An aspartate stands out on the target, dynein light chain roadblock: a negative charge beside a patch of largely hydrophobic strand residues. The binder facing it is a nanobody.

Target sequence: MADVEETLKRIQSQKGVQGIIIVNSEGIPIKSTMDNATTAQYAGLMHQLVMKARSSVRDIDPQNDLTFLRVRCKKNEIMIAPDKDYILVVIQQPSD

Starting nanobody: EVQLQASGGGLVQPGGSLRLSCAASGITVSSSFNSWYRQAPGKQREVVATITTSGNPMYQDSVEGRFTISRDMAKNTVYLQMNSLKPEDTAVYFCNAIDPSDDFESYWGQGTQVTVSS

Modelled complex:
């Protein structure tokens, strides 16, 4: 039987539950509050996702531009904002 | 040295309003990523609102339409206008800044308590 208190401490110490990642125009993370594995995974995938969302918005209306994208997932919520040559990625658990 | 001073918390009845302020020194809010976080008793700290360096705001779903993040460039201050407050908004609120000109260093203010109770 796993130690319940130790398991809870590990969950509370997991920085990847909530975090911010800043990604450059090439999809490379340049700042992260999360662990390296999570950072690498999110940066590349979210960069591809936001680039497609931006192009879709502009293809529908060339006078428009994406300001942010909210992705609600089973385990978390991801908010992504393009900002000049950067992409801000915010990851957090859904509130109850 | 970078300092963020959060203020404006208090006790308010449901449906009321508060405006939080985060006065910054050593960092320019107009060129930073600025966020408000909150932490309720027994819960993890969560992002409530963020404003990008370009001035584009993003909000957690539960506060969208009720909260507004903004900046005052002349006072170098970030605000969180909180309207239609609910008991579940009760938390300690923290401001955060990430400075691209300082290798994207992250800075935190002290918390300010917001309590919404009947």
């Amino acid at each position: 039987m796993a130690d319940v208190e130790e398991t809870l401490k590990r969950i509370q110490s997991q920085k990847g539950v909530q975090g911010i990642i800043i990604v450059n125009s090439e999809g490379i993370p340049i700042k992260s509050t999360m662990d390296n594995a999570t950072t690498a995974q999110y940066a590349g995938l979210m960069h591809q996702l936001v680039m497609k969302a931006r192009s879709s918005v502009r293809d529908i209306d060339p006078q428009n531009d994406l300001t942010f994208l909210r992705v609600r997932c089973k385990k978390n919520e991801i908010m992504i904002a393009p900002d000049k040559d950067y992409i801000l990625v915010v990851i957090q658990q859904p509130s109850d | 040295e970078v300092q963020l001073q959060a203020s404006g918390g208090g006790l308010v009845q449901p449906g009321g309003s508060l405006r939080l302020s985060c006065a910054a020194s050593g960092i320019t809010v107009s060129s930073s990523f600025n966020s408000w976080y909150r932490q309720a008793p027994g819960k993890q700290r969560e992002v409530v609102a963020t404003i990008t360096t370009s001035g584009n705001p993003m909000y957690q779903d539960s506060v969208e339409g009720r909260f507004t993040i903004s900046r005052d460039m002349a006072k170098n201050t970030v605000y969180l206008q909180m309207n239609s407050l609910k008991p579940e908004d009760t938390a300690v609120y923290f401001c955060n800044a990430i400075d691209p000109s300082d290798d994207f260093e992250s800075y935190w203010g002290q918390g300010t308590q917001v309590t919404v109770s009947s």

All structures and binding changes here are computational predictions, not experimental observations. Numbering runs sequentially along each chain, rather than by an antibody scheme. Every swap is made in the binder, on the best version so far, called the working design.

Problem: Pro57 in CDR2 makes no lasting contact with the target. What does Pro57Asp do?

Solution: The design ranks worse, and Pro57 stays. No reliable pose emerges, so contacts cannot explain the result.

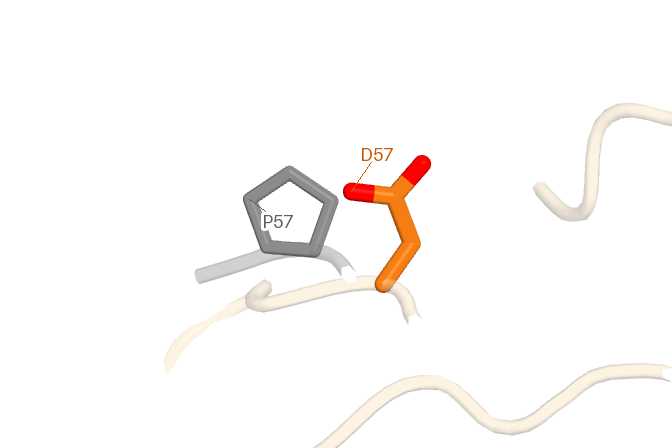
Pro57Asp, with the old side chain gray and the new one orange; target residues, blue elsewhere, are too distant to appear. These views use one predicted model apiece and draw its polar contacts as dashes; some don't hold up in repeat predictions, and the text doesn't count them.

Problem: In CDR2, Met58 nestles among target Phe68, Met79, Ile80, Ala81, Leu88 and Val90, while the Tyr59 backbone hydrogen-bonds to target Arg70. How does Met58Ile/Tyr59Thr fare?

Solution: It is predicted to bind more weakly and is dropped. Its pose is uncertain. Branched isoleucine may lack methionine's reach, though either swap could be responsible.

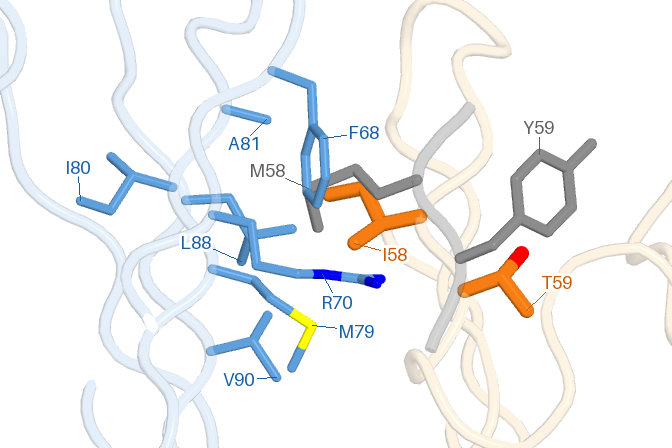
Met58Ile/Tyr59Thr near target Phe68, Arg70, Met79 and Leu88.

Problem: Asn56 in CDR2 only grazes target Thr67 and Pro82. What follows from Asn56Tyr?

Solution: The ranking is about the same, so Asn56 remains. The model cannot place this variant reliably, leaving any new ring contacts unknown.

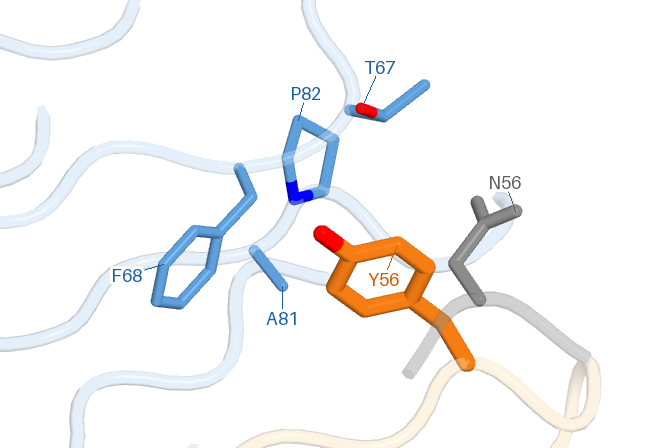
Asn56Tyr beside target Thr67, Phe68, Ala81 and Pro82.

Problem: Thr53 in CDR2 hydrogen-bonds through side chain and backbone to the target's aspartate, Asp83. What about Thr53Glu?

Solution: The swap diminishes predicted binding and is discarded. There is no dependable pose, but repulsion between neighboring carboxylates is a plausible cause.

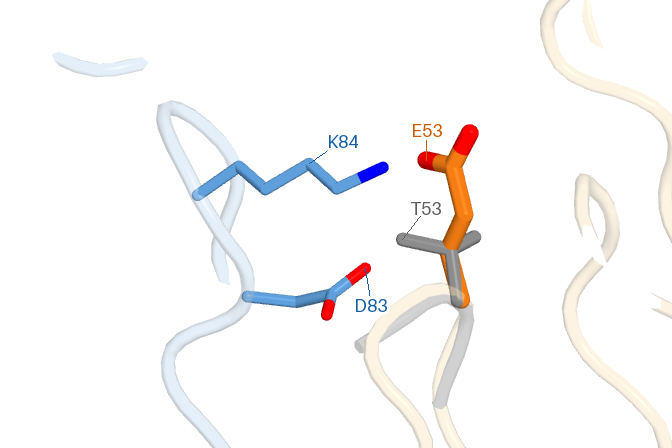
Thr53Glu overlaid on the earlier pose, by target Asp83 and Lys84.

Problem: Thr50 in CDR2 rests against target Leu88. How does Thr50Ser compare?

Solution: It ranks worse, and threonine stays. The pose is unresolved, but serine lacks a methyl group that probably helps cover the leucine.

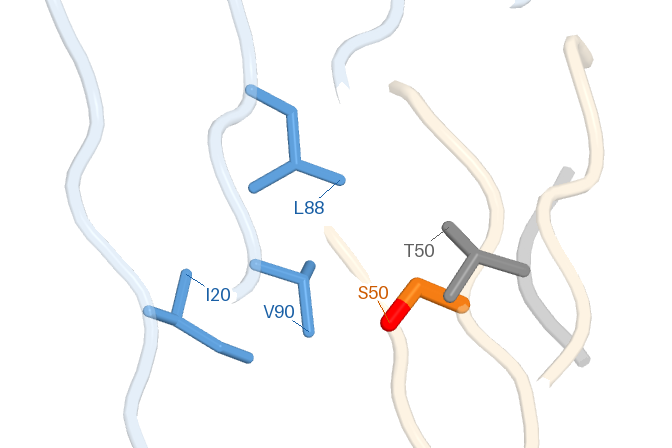
Thr50Ser with target Ile20, Leu88 and Val90.

Problem: Pro100 in CDR3 has no consistent partner on the target. What happens with Pro100Lys?

Solution: The modelled interface improves, and this becomes the working design. Lys100 lies against target Tyr86, as a long aliphatic stem can on an aromatic ring. That gain may outweigh the loss of Met58's contact with target Val90 and of Phe104's backbone hydrogen bond to target Lys31.

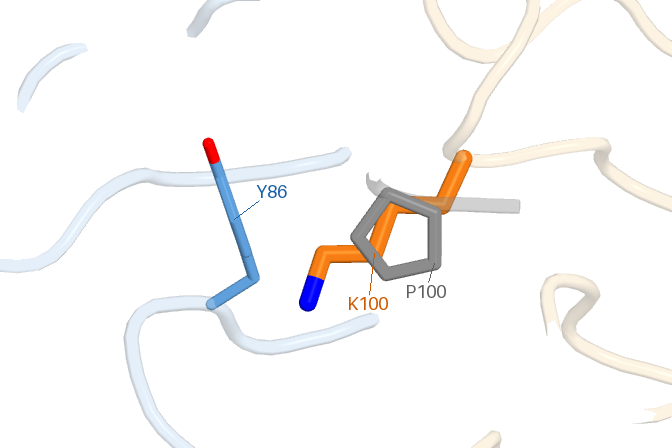
Pro100Lys next to target Tyr86.

Problem: Phe104 in CDR3 sits against target Ile22, Ile30, Lys31 and Tyr86. What does Phe104Trp bring?

Solution: Tighter binding is predicted, and the swap is kept. Tryptophan meets the same residues, so its broader ring presumably covers them more fully.

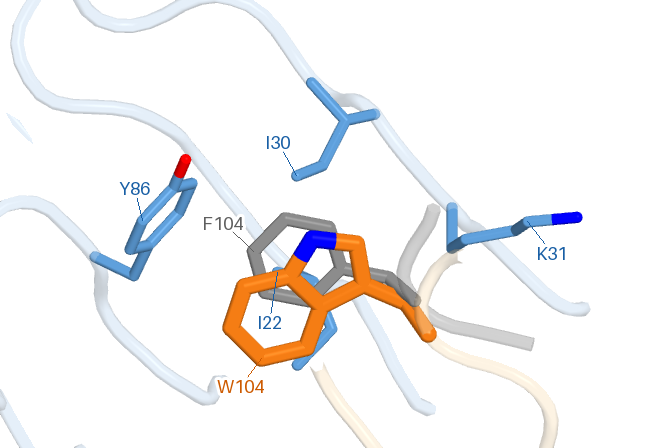
Phe104Trp among target Ile22, Ile30, Lys31 and Tyr86.

Problem: Phe33 in CDR1 touches target Ile22, Asp83 and Leu88. Ser54 in CDR2 hydrogen-bonds to that aspartate, and Asp103 in CDR3 forms a salt bridge with target Lys31. How does Phe33Asn/Ser54Gln/Asp103Glu fare?

Solution: By the model it is far less likely to bind, and it is dropped. No trustworthy pose results. Losing the ring or crowding the aspartate could each contribute, but the effects cannot be separated.

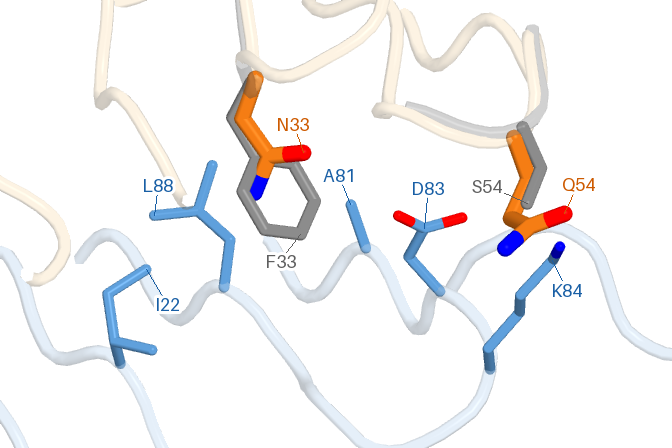
Phe33Asn/Ser54Gln superimposed on the earlier pose, near target Ile22, Asp83, Lys84 and Leu88.

Problem: Thr52 in CDR2 both touches and hydrogen-bonds to target Asp83. What is the effect of Thr52Arg?

Solution: The design ranks far worse and is set aside. Its placement is uncertain. Although its charge complements aspartate, arginine is probably too bulky for this spot.

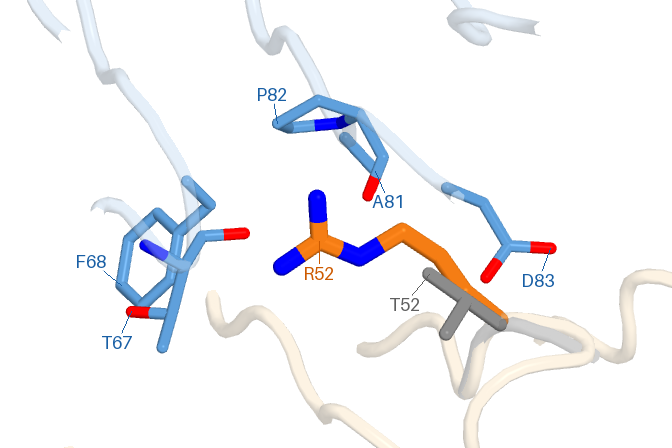
Thr52Arg overlaid on the earlier pose, near target Phe68, Pro82 and Asp83.

Problem: Thr50 now just brushes target Leu88, Ser54 hydrogen-bonds to target Asp83, and Asp103 pairs with target Lys31. What comes of Thr50Gly/Ser54Ala/Asp103Asn?

Solution: Predicted binding diminishes sharply, so the working design stands. No pose is dependable. The swaps remove a packing group, a hydroxyl and a charge, any of which might matter.

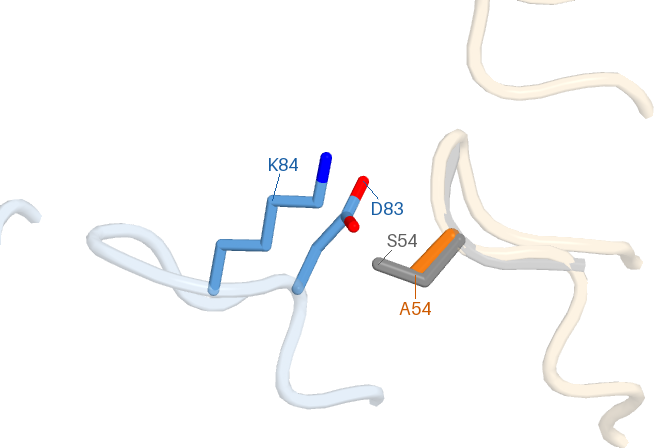
Ser54Ala beside target Asp83 and Lys84.

Problem: Met58 currently contacts target Phe68, Met79, Ile80 and Ala81, while Ser106 in CDR3 has no regular partner. How does Met58Phe/Ser106Phe do?

Solution: The modelled interface deteriorates, and neither swap is kept. Phe106 reaches target Ile20, Lys31 and Thr33, but Phe58 retains only Phe68 and Ala81. Binder Val47 leaves target Val90, and the salt bridges from binder Glu64 and Asp103 disappear. One or both rigid rings may be shifting the binder out of place.

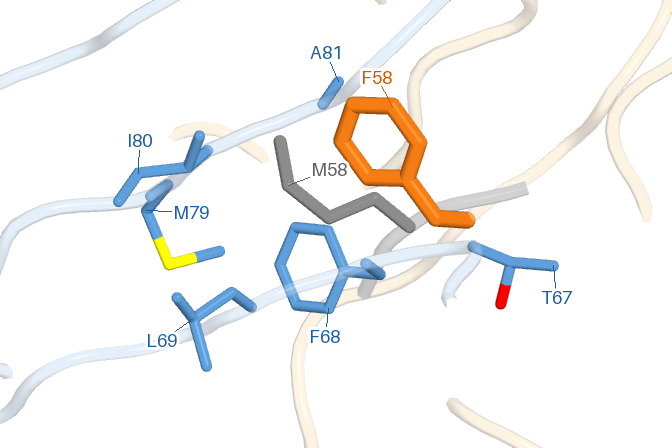
Met58Phe by target Phe68, Met79, Ile80 and Ala81.

Problem: The Phe33 ring spans target Ile22, Asp83 and Leu88. What does Phe33Ser do alone?

Solution: The design is predicted to bind much more weakly and is discarded. Although no clear pose emerges, this single swap suggests that the ring provides packing that a small polar side chain cannot replace.

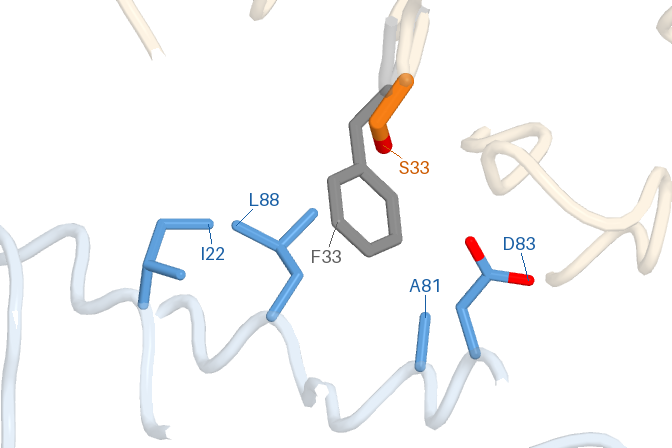
Phe33Ser placed on the earlier pose, with target Ile22, Ala81, Asp83 and Leu88.

Problem: Pro57 now skims target Phe68, and Asp103 has its salt bridge to target Lys31. Where does Pro57Leu/Asp103Trp rank?

Solution: It ranks worse and is not kept. Leu57 only grazes target Thr67 and Phe68, while Trp103 leans on Lys31 without pairing its charge. Binder Asn56 gains a hydrogen bond to the target's Pro82 backbone, and Thr53 loses its backbone bond to target Asp83. The missing salt bridge is a plausible cause, though not an isolated one.

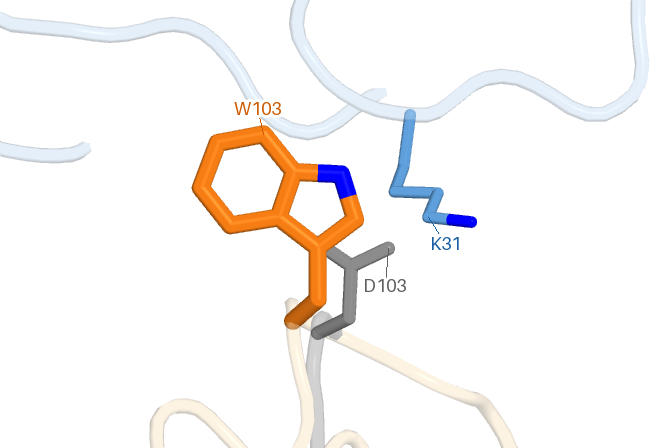
Asp103Trp next to target Lys31.

Problem: With Pro57 still at the fringe of target Phe68, what does Pro57Ile do?

Solution: It boosts predicted binding and joins the working design. Ile57 hardly touches Phe68 either, so the effect may be indirect, through loop shape. Framework Tyr37 and Arg45 gain contacts with target Gln18, and Ser54 with target Lys84. Meanwhile Tyr37 leaves target Val17, and Thr53 loses its backbone bond to target Asp83.

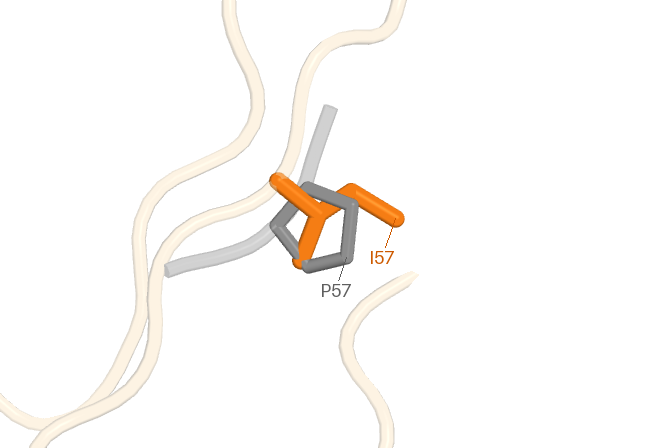
Pro57Ile, with no target residue near enough to show.

Problem: Phe33 covers target Ile22, Asp83 and Leu88, Thr52 hydrogen-bonds to that aspartate, and the Tyr59 backbone bonds to target Arg70. What results from Phe33Tyr/Thr52Val/Tyr59Ile?

Solution: The modelled interface improves, and all three swaps carry forward. Tyr33 keeps the ring contacts and adds a hydrogen bond to Asp83. Val52 gives up its own bond but touches both Asp83 and Leu88, and Ile59 preserves the backbone bond. Among other shifts, Met58 regains target Leu88 and Val90. Positions 33 and 52 may be trading polar and nonpolar duties, though no swap earns the credit alone.

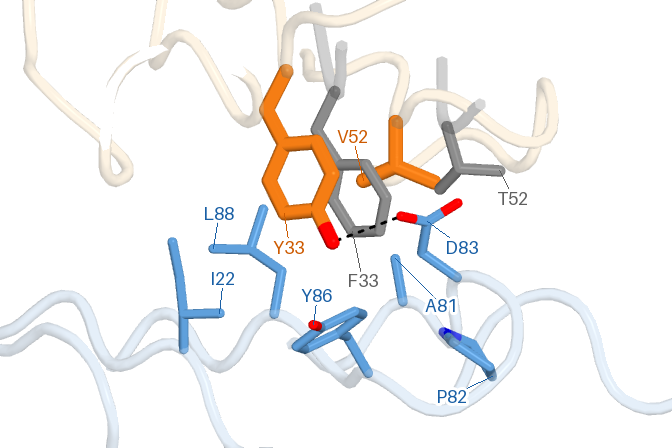
Phe33Tyr/Thr52Val near target Ile22, Asp83 and Leu88.

Problem: Tyr33 and Thr53 both hydrogen-bond to target Asp83, and the Ile59 backbone to target Arg70. How does Tyr33Phe/Thr53Ser/Ile59Tyr compare?

Solution: Weaker binding is predicted, leaving the working design unchanged. Ser53 bonds to Asp83 through backbone and side chain, and Tyr59 still holds Arg70. Phe33, however, loses the Asp83 bond and contact with target Ile22, which may explain the decline. Met58 also slips off target Ile80.

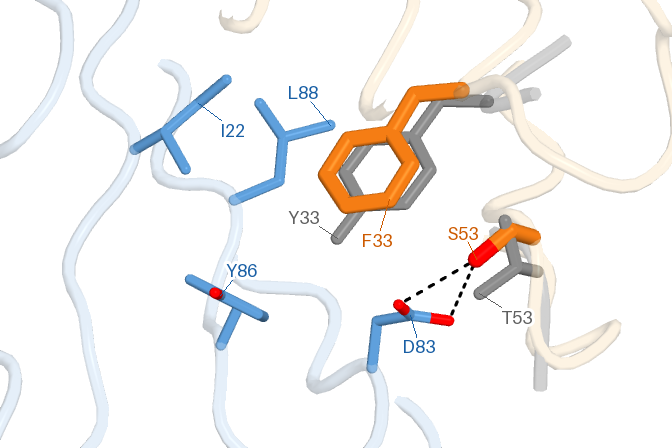
Tyr33Phe/Thr53Ser with target Ile22, Asp83, Tyr86 and Leu88.

Problem: Thr50 lies against target Leu88, and Thr53 offers its hydroxyl to target Asp83. What about Thr50Val/Thr53Ser?

Solution: The model finds this design more likely to bind, and both swaps are kept. Each contact persists. Valine replaces a hydroxyl with a methyl, which may suit the leucine better, but serine could also contribute.

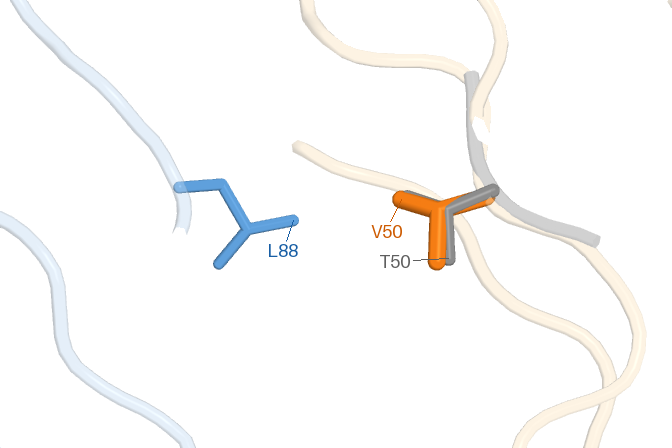
Thr50Val beside target Leu88.

Problem: Tyr33 touches target Ile22 and hydrogen-bonds to target Asp83, and both it and Val52 meet that aspartate and target Leu88. What does Tyr33Phe/Val52Thr do?

Solution: The modelled interface deteriorates, and the pair is dropped. Thr52 recovers its hydrogen bond to Asp83 but leaves Leu88, while Phe33 loses its bond and the Ile22 contact. The aspartate seems better served by a hydroxyl at position 33, with 52 left nonpolar.

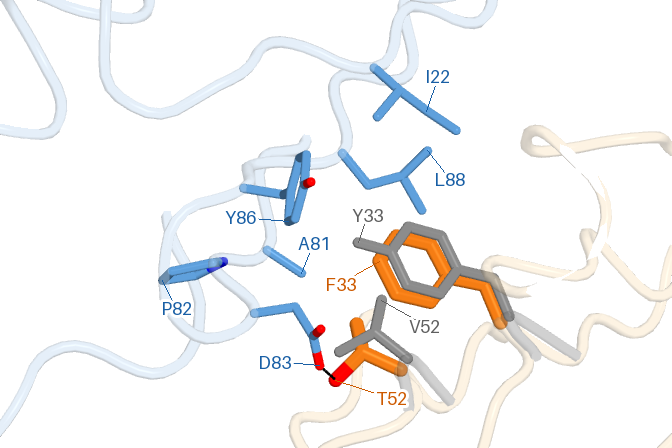
Tyr33Phe/Val52Thr near target Ile22, Asp83 and Leu88.

The best design overall carries Phe33Tyr/Thr50Val/Thr52Val/Thr53Ser/Pro57Ile/Tyr59Ile/Pro100Lys/Phe104Trp and ranks far better than the start.

Final sequence: EVQLQASGGGLVQPGGSLRLSCAASGITVSSSYNSWYRQAPGKQREVVAVIVSSGNIMIQDSVEGRFTISRDMAKNTVYLQMNSLKPEDTAVYFCNAIDKSDDWESYWGQGTQVTVSS

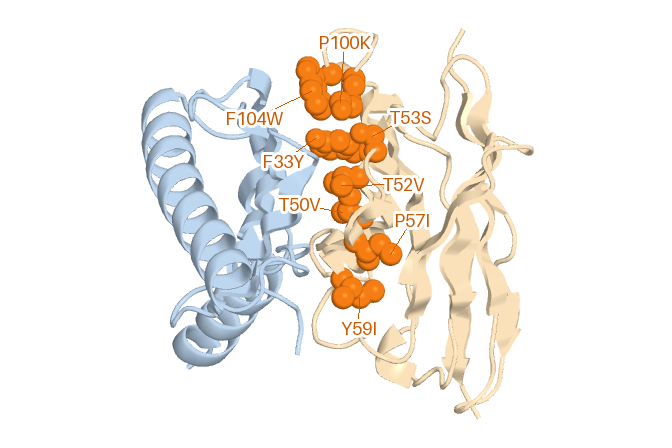
The final complex, with the target pale blue, the binder pale orange and side chains that differ from the start as orange spheres.

The predictions favor a binder that surrounds target Asp83 with hydrogen-bond donors while covering the hydrophobic surface beside it. That means tyrosine at 33, small hydroxyl residues at 53 and 54, and compact valines at 50 and 52 against target Leu88, although the tyrosine and valines are supported only in combinations. Flexible Met58 fits the patch around target Phe68 and Met79, and broad Trp104 covers target Ile22, Ile30 and Tyr86. Lys100 also meets Tyr86 and, in the final model, forms a salt bridge with Asp83.

At the edges, isoleucine is favored at 57, position 59 bonds through its backbone, and binder Asp61, Glu64 and Glu105 pair with target Arg72, Arg70 and Lys31, respectively. The predictions disfavor losing the ring at 33, shrinking 50, placing arginine at 52 or adding an acid at 53 or 57. Designs that replace Ser54, Met58 or Asp103 also rank worse, though always alongside other swaps.